# Side-chain swaps in a minibinder against an ArsR family regulator

The target was a DNA-binding transcriptional regulator of the ArsR family.

Target sequence: MKRKPRNQELLALEEKAEEASRLLTAMGNPKRLLVLCNMLDGEKSVGELADIAGLSSAALSQHLGKMRALSLIKPRRDGQTIYYSIASREVRSVLETLYRLFCAPE

Starting minibinder: MSLSEEQRRKIRRAAEEFLEALARGDWPGVAEVWARMLKETAESPEEWEAATDEFIRQLEELLREAREAAQ

The two are predicted to dock like this:
């Protein structure tokens, strides 16, 4: 077995790295990480997320737009209210780990 | 914001560990590596963004190097 990855392993790794890079791009801003972590216990409305992050609606909408374009969150419309939730189990697993490492009491 | 040479070396080592965890499908492990990298290198929101951007660049560089070595 070579120390370097084989071509099939490299292709699989590149696909995973692309997923991870989307998540890292979103978490590269502390306000976006705060918003993501606050969806761990369930979906949140735009108003709730703005309050949590201490952001204007316009600033929050830019962050949500980016995270949605990165496929990290998904919307649910209920009348005139839009709710957001975490899009995948992999994203949730990472966020739960980060919550334990940055936010949870020791 | 400009990262120091020492910060860049720490980030590259973390990127290597990150790819190893990714190869195993260990998503909690990739989170731990990234979090540790930030705790060691970033003291401000600006450094957080710079370190994350550099981390992504190092991941891309490591993958390019691996592709070249496989050819």
């Amino acid at each position: 077995m070579k120390r370097k990855p084989r071509n099939q392993e490299l292709l699989a790794l590149e696909e995973k790295a692309e997923e991870a890079s989307r998540l890292l791009t979103a978490m590269g801003n502390p306000k976006r990480l705060l918003v993501l972590c606050n969806m761990l216990d369930g979906e949140k409305s735009v108003g709730e997320l703005a309050d949590i992050a201490g952001l204007s609606s316009a600033a929050l909408s830019q962050h949500l737009g980016k995270m949605r374009a990165l496929s990290l969150i998904k919307p649910r419309r209920d009348g005139q209210t839009i709710y957001y939730s975490i899009a995948s189990r992999e994203v949730r697993s990472v966020l739960e780990t980060l919550y334990r490492l940055f936010c949870a009491p020791e | 914001m400009s990262l120091s040479e020492e910060q860049r070396r720490k980030i590259r080592r973390a990127a290597e560990e990150f790819l190893e965890a990714l190869a195993r499908g260990d998503w909690p492990g990739v989170a731990e590596v990234w979090a540790r990298m930030l705790k060691e290198t970033a003291e401000s929101p600006e450094e957080w963004e710079a370190a994350t951007d550099e981390f992504i660049r190092q991941l891309e560089e490591l993958l390019r190097e691996a592709r070249e070595a496989a050819q």

Every structure and every change in binding described here was a computed prediction rather than a measurement.

## Binder helices 1 and 2

Step 1 was L22D/W34V. Binder L22, on helix 1, lay against target L13, K16, A17 and A20, with a backbone hydrogen bond to K16. Binder W34, on helix 2, covered target L24, M27 and L98. The upshot was that this variant was predicted to bind far worse than the starting design. It could not be placed reliably on the target. Putting a charge into a largely nonpolar patch and removing a large ring could each have been responsible.

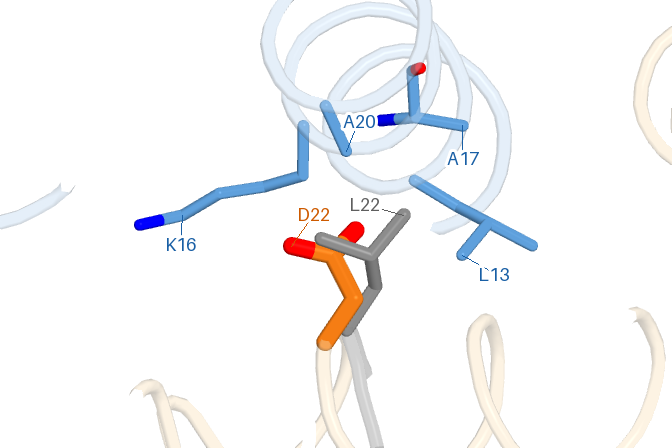
L22D beside target L13, K16, A17 and A20, with the old side chain in gray, the new one in orange and target residues in blue. Dashes in these pictures mark polar contacts in a single prediction; a bond that most other predictions lack is treated as absent in the text.

Step 2 was F18Y/G25E. Binder F18, on helix 1, touched target A20 and L24, while loop residue G25 grazed target K16. Predicted affinity was lower than for the best design so far, still the starting sequence. Y18 kept both contacts and E25 formed a salt bridge with target K16, but binder W27 lost target A20. The added hydroxyl may have been awkward to bury, or the loop may have needed glycine's flexibility.

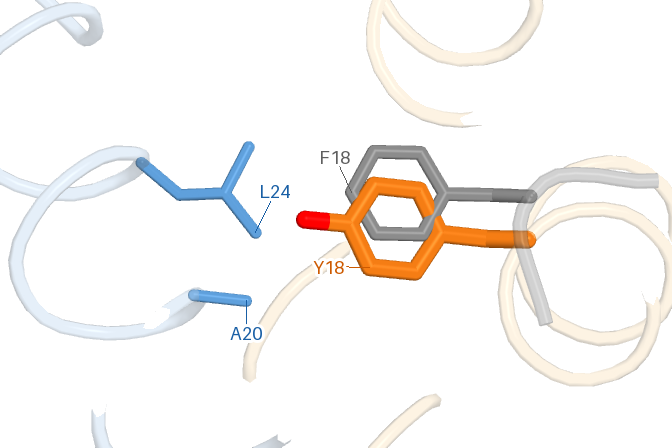
F18Y beside target A20 and L24.

Step 3 was Q7R/A35G. Binder Q7, on helix 1, had no lasting contact with the target, and A35, on helix 2, rested against target L101 and F102. In this variant, modelled binding was about as strong as before, and the swaps were not kept. R7 stayed out of the interface, and G35 only brushed target L98, L101 and F102. Binder L22 lost target A20 and binder E32 lost target L101, apparently at little net cost.

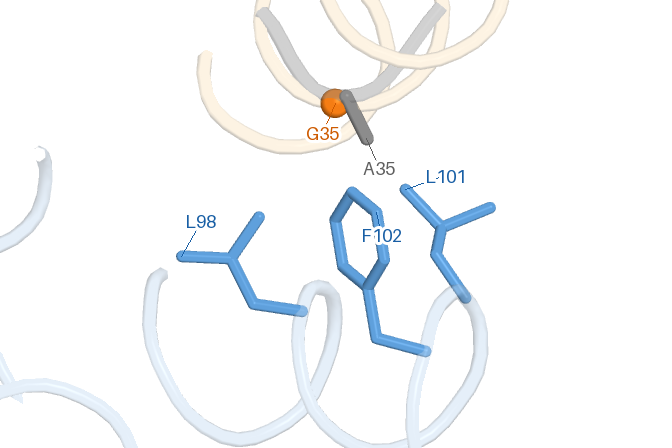
A35G beside target L98, L101 and F102.

Step 4 was P28A/A35G, both on helix 2. Binder P28 lightly touched target S93 and T97, and A35 sat against target L101 and F102. With this pair installed, the design was predicted to be an inferior binder. A28 grazed only target T97, G35 again made faint contacts, and binder P45 picked up target P30. Comparison with step 3 cast suspicion on losing the proline, which may have steadied the start of the helix, although P28A was not tested alone.

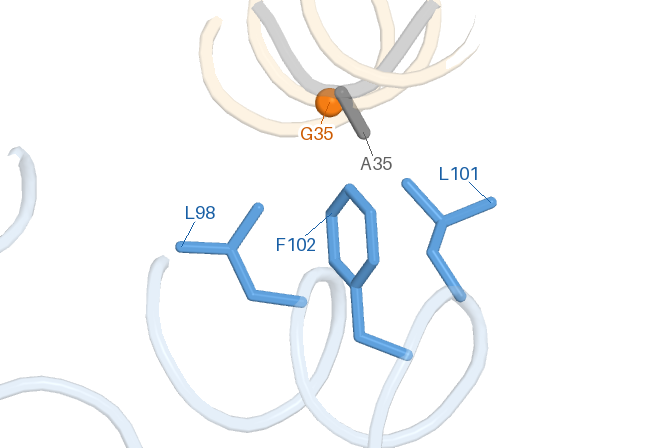
A35G with target L98, L101 and F102 around it.

Step 5 was L22Q alone, replacing the leucine that met target L13, K16, A17 and A20. The variant was dropped, as its computed binding was far worse. No dependable bound arrangement emerged. Glutamine is uncharged and close to leucine in size, so polarity at this position was the likely problem.

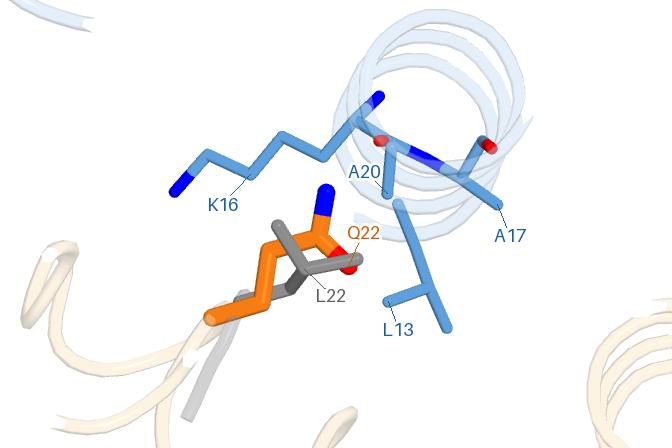
L22Q beside target L13, K16, A17 and A20.

Step 6, L22K/A66F, changed that same leucine along with binder A66, on helix 3, which just reached target L10. This one came out with far worse predicted binding, and its placement on the target was again uncertain. Lysine would have brought a positive charge near target K16, though the broader pattern of aspartate, glutamine and lysine suggested that losing the nonpolar side chain mattered most. The effect of A66F could not be separated.

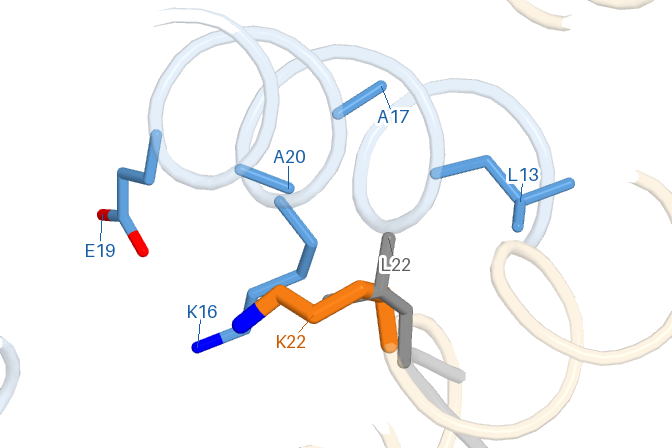
L22K beside target L13, K16, A17, E19 and A20.

## Around target S21 and L24

Step 7 was W34F/E60R, still on the starting design. Binder W34 covered target L24, M27 and L98, while E60, on helix 3, had no consistent partner on the target. Predicted affinity was similar to that of the best design so far, which stayed unchanged. F34 held target L24 and M27 but not L98, R60 skimmed target E18 and S21, and binder L22 lost target A20. A smaller aromatic ring seemed able to do much of the tryptophan's work.

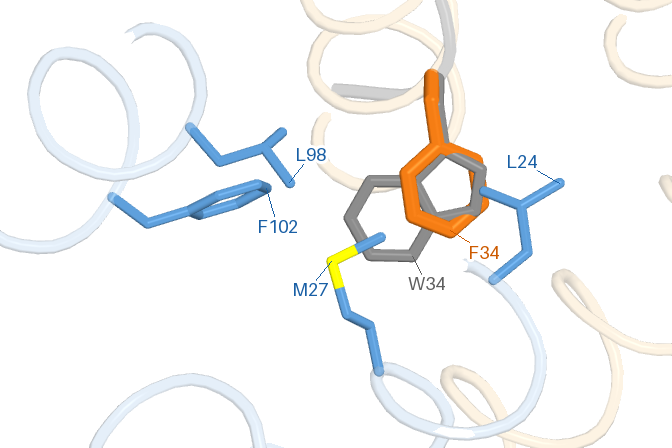
W34F beside target L24, M27, L98 and F102.

Step 8 was E60F alone, at the same unengaged glutamate. In this variant, the modelled association with the target was stronger, and it became the best design so far. F60 lay across target A17, E18 and S21. The small alanine and serine probably left room for a flat ring to bury surface that glutamate had left unused. Removing a negative charge near target E18 may also have helped, but E60R had done that too, in a pair that brought no gain.

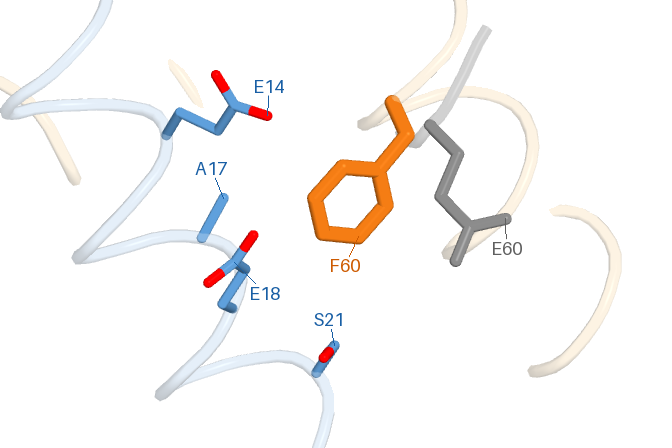
E60F beside target E14, A17, E18 and S21.

Step 9 added F18A/A35G to the E60F design. Binder F18 touched target A20 and L24, and A35 here rested on target F102. With both installed, the design was predicted to be a superior binder, and the swaps were carried forward. A18 no longer engaged the target, and G35 only grazed target L98, L101 and F102. Binder W34 and L38 gained target G28 and F102, respectively.

Against that, binder L22 lost target L13, binder W27 lost target E90, binder W48 lost its hydrogen bond to the target M27 backbone, and binder R36 approached the like-charged target R100. These contacts did not clearly explain the gain, though smaller side chains may have let the helices settle differently.

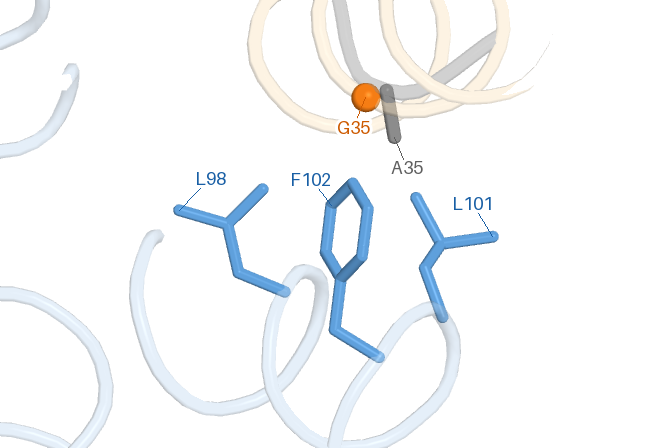
A35G next to target L98, L101 and F102.

Step 10 was L22A/F55N. Binder L22 now met target K16, A17 and A20, and F55, on helix 3, leaned on target L24. The upshot here was far worse predicted binding. A22 reached only target K16, and N55 scarcely met target L24. Binder L19 and T52 gained target A17 and G28, respectively, and binder W48 recovered its hydrogen bond, while binder W34 lost target G28. Both swaps removed nonpolar surface, which probably outweighed the new contacts.

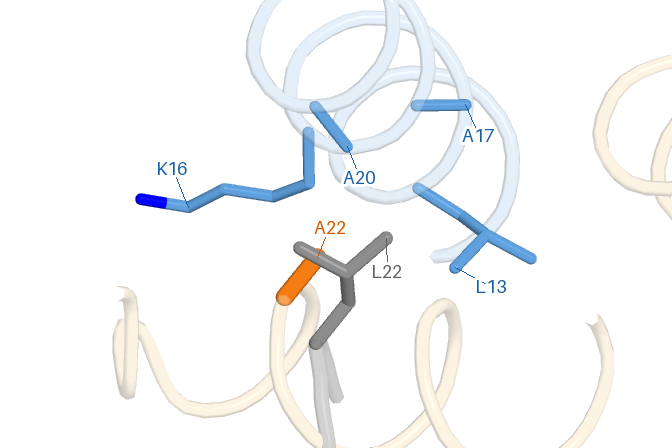
L22A beside target L13, K16, A17 and A20.

## Binder helices 2 and 3 and their surroundings

Step 11 was W48Q/F60L, both on helix 3. Binder W48 spanned target G28, N29, P30, L33 and F102, and F60 covered target A17, E18 and S21. Predicted affinity was far lower than for the best design so far. Q48 just reached target G28, and L60 just reached target A17. Two broad ring contacts had nearly vanished together, so either could have driven the loss.

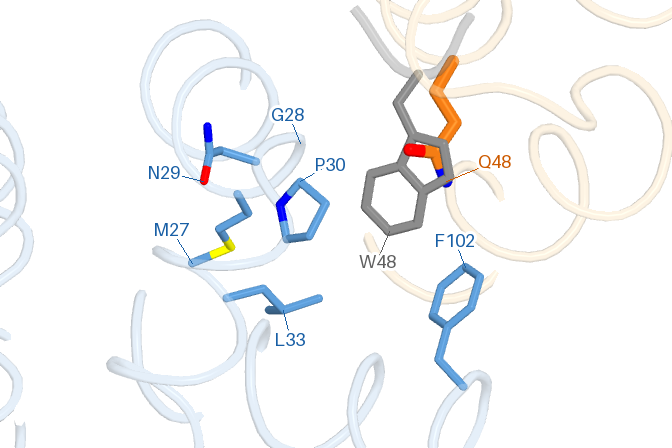
W48Q beside target M27, G28, N29, P30, L33 and F102.

Step 12 was A31G/W34F, on helix 2. Binder A31 sat against target V94, T97 and L98, and W34 against target L24, M27, G28 and L98. In this variant, computed binding was stronger, and both swaps joined the best design so far. G31 made only light contacts, while F34 held target L24 and L98. Binder W27 regained target E90, binder K39 settled on target L101, binder T52 shifted from target L24 to G28, and binder R36 was no longer close to target R100. Trimming both side chains may have improved how the helix seated, but neither swap could be credited alone.

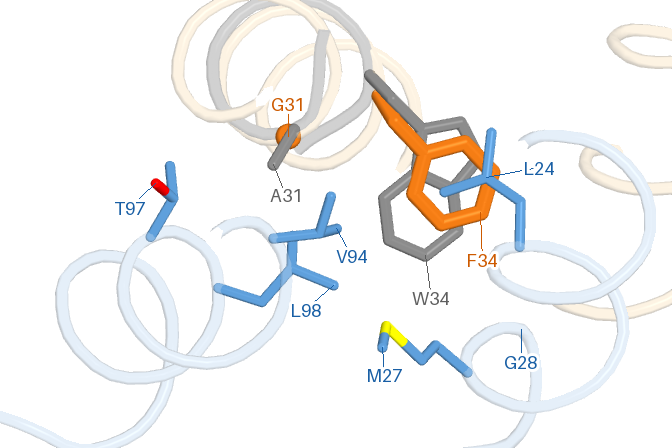
A31G/W34F beside target L24, M27, G28, V94, T97 and L98.

Step 13 was E20A/P28A. Binder E20, on helix 1, made no persistent target contact, and P28 skimmed target S93 and T97. With these installed, the design was predicted to be a roughly equivalent binder, and neither swap was kept. Binder A20 stayed off the target, A28 made a backbone hydrogen bond to target T97, and binder R36 again approached target R100. The bond and the repulsion may have offset each other. Proline 28 did not appear essential in this background.

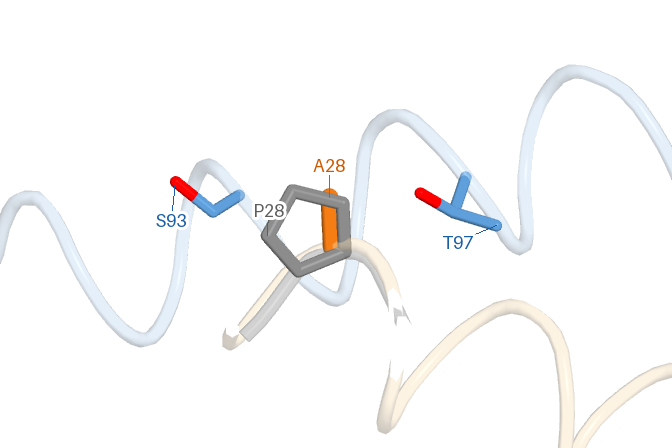
P28A beside target S93 and T97.

Step 14 was E32L/W48V. Binder E32, on helix 2, touched target T97 and formed a salt bridge with target R100, while W48 spanned target G28, N29, P30, L33 and F102. The variant was dropped, with far worse predicted binding. L32 touched target T97 and L101 but could not form the salt bridge. V48 kept only target G28, which binder T52 lost. As in step 11, removing the tryptophan was a likely cause, though the lost charge pair may have contributed.

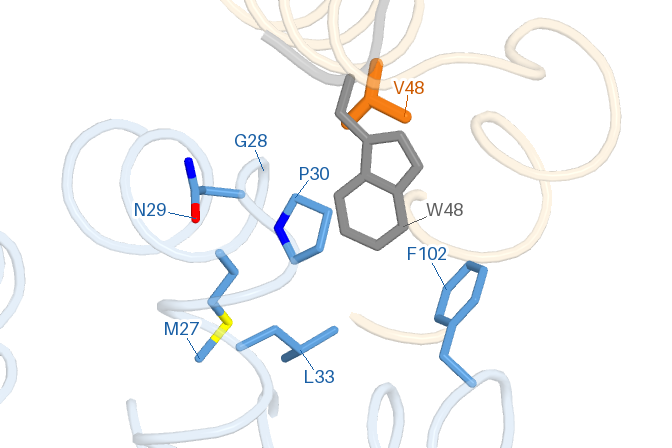
W48V beside target M27, G28, N29, P30, L33 and F102.

Step 15 was R36L/L38K, on helix 2. Binder R36 grazed target L101, and L38 rested on target F102. This pair came out with far worse modelled binding. L36 still only grazed target L101, K38 made faint contact with target M27 and F102, and binder P45 lost target P30. Lysine was the likelier culprit, since a charge is costly to place among such nonpolar side chains.

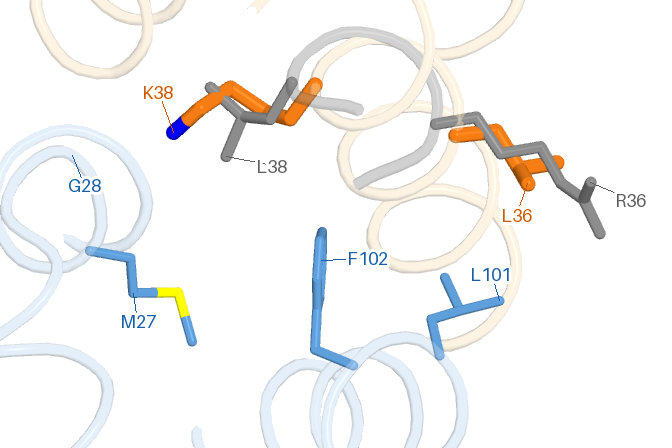
R36L/L38K beside target M27, G28, L101 and F102.

Step 16 was W27Y/I56Y. Binder W27, on helix 2, bridged target E19, A20 and L23 on one side and E90 and V94 on the other. Binder I56, on helix 3, touched target S21. Predicted affinity was far lower than for the best design so far, and no reliable complex emerged to explain why. Tyrosine may have been too small at position 27, too bulky at 56, or both.

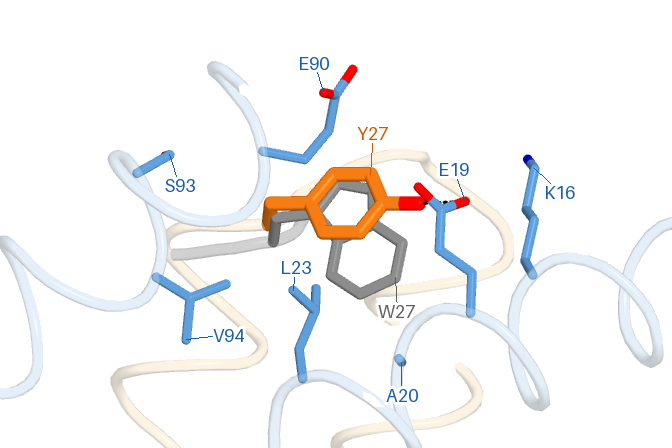
W27Y beside target K16, E19, A20, L23, E90, S93 and V94.

## The whole interface

The best design overall carried F18A/A31G/W34F/A35G/E60F. It was predicted to bind far better than the start, and its interface was modelled with confidence.

Final sequence: MSLSEEQRRKIRRAAEEALEALARGDWPGVGEVFGRMLKETAESPEEWEAATDEFIRQLFELLREAREAAQ

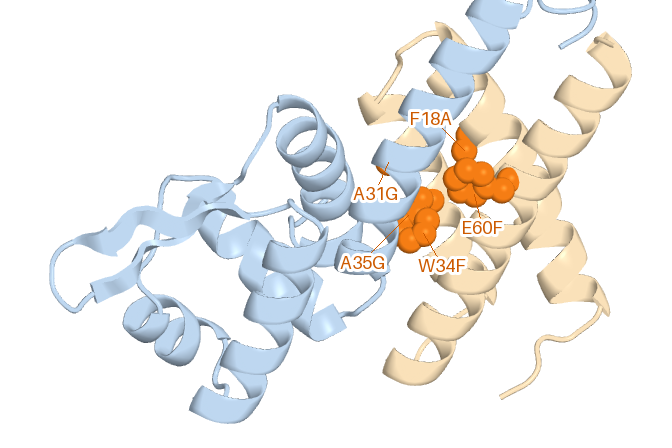
The final complex, with the target in pale blue, the binder in pale orange and the side chains that differ from the start as orange spheres.

The predictions favored a largely nonpolar binder face, with the clearest evidence coming from single swaps: leucine at binder position 22, against target K16, A17 and A20, and phenylalanine at 60, over target A17, E18 and S21. Paired swaps also supported keeping binder W27 between the target's helices, W48 by target P30 and F102, L38 on target F102, and both F55 and an aromatic residue at 34 on target L24. Salt bridges from binder E32 to target R100 and from binder R67 to target E14 completed the modelled interface, though neither was tested alone.

Small residues at binder positions 18, 31 and 35 were favored in particular combinations, and A35G accompanied similar, worse and better predicted binding depending on its context. The predictions argued against polar or charged residues at binder position 22 and, less directly, at 38 and 55, and against replacing W27 or W48 with smaller side chains.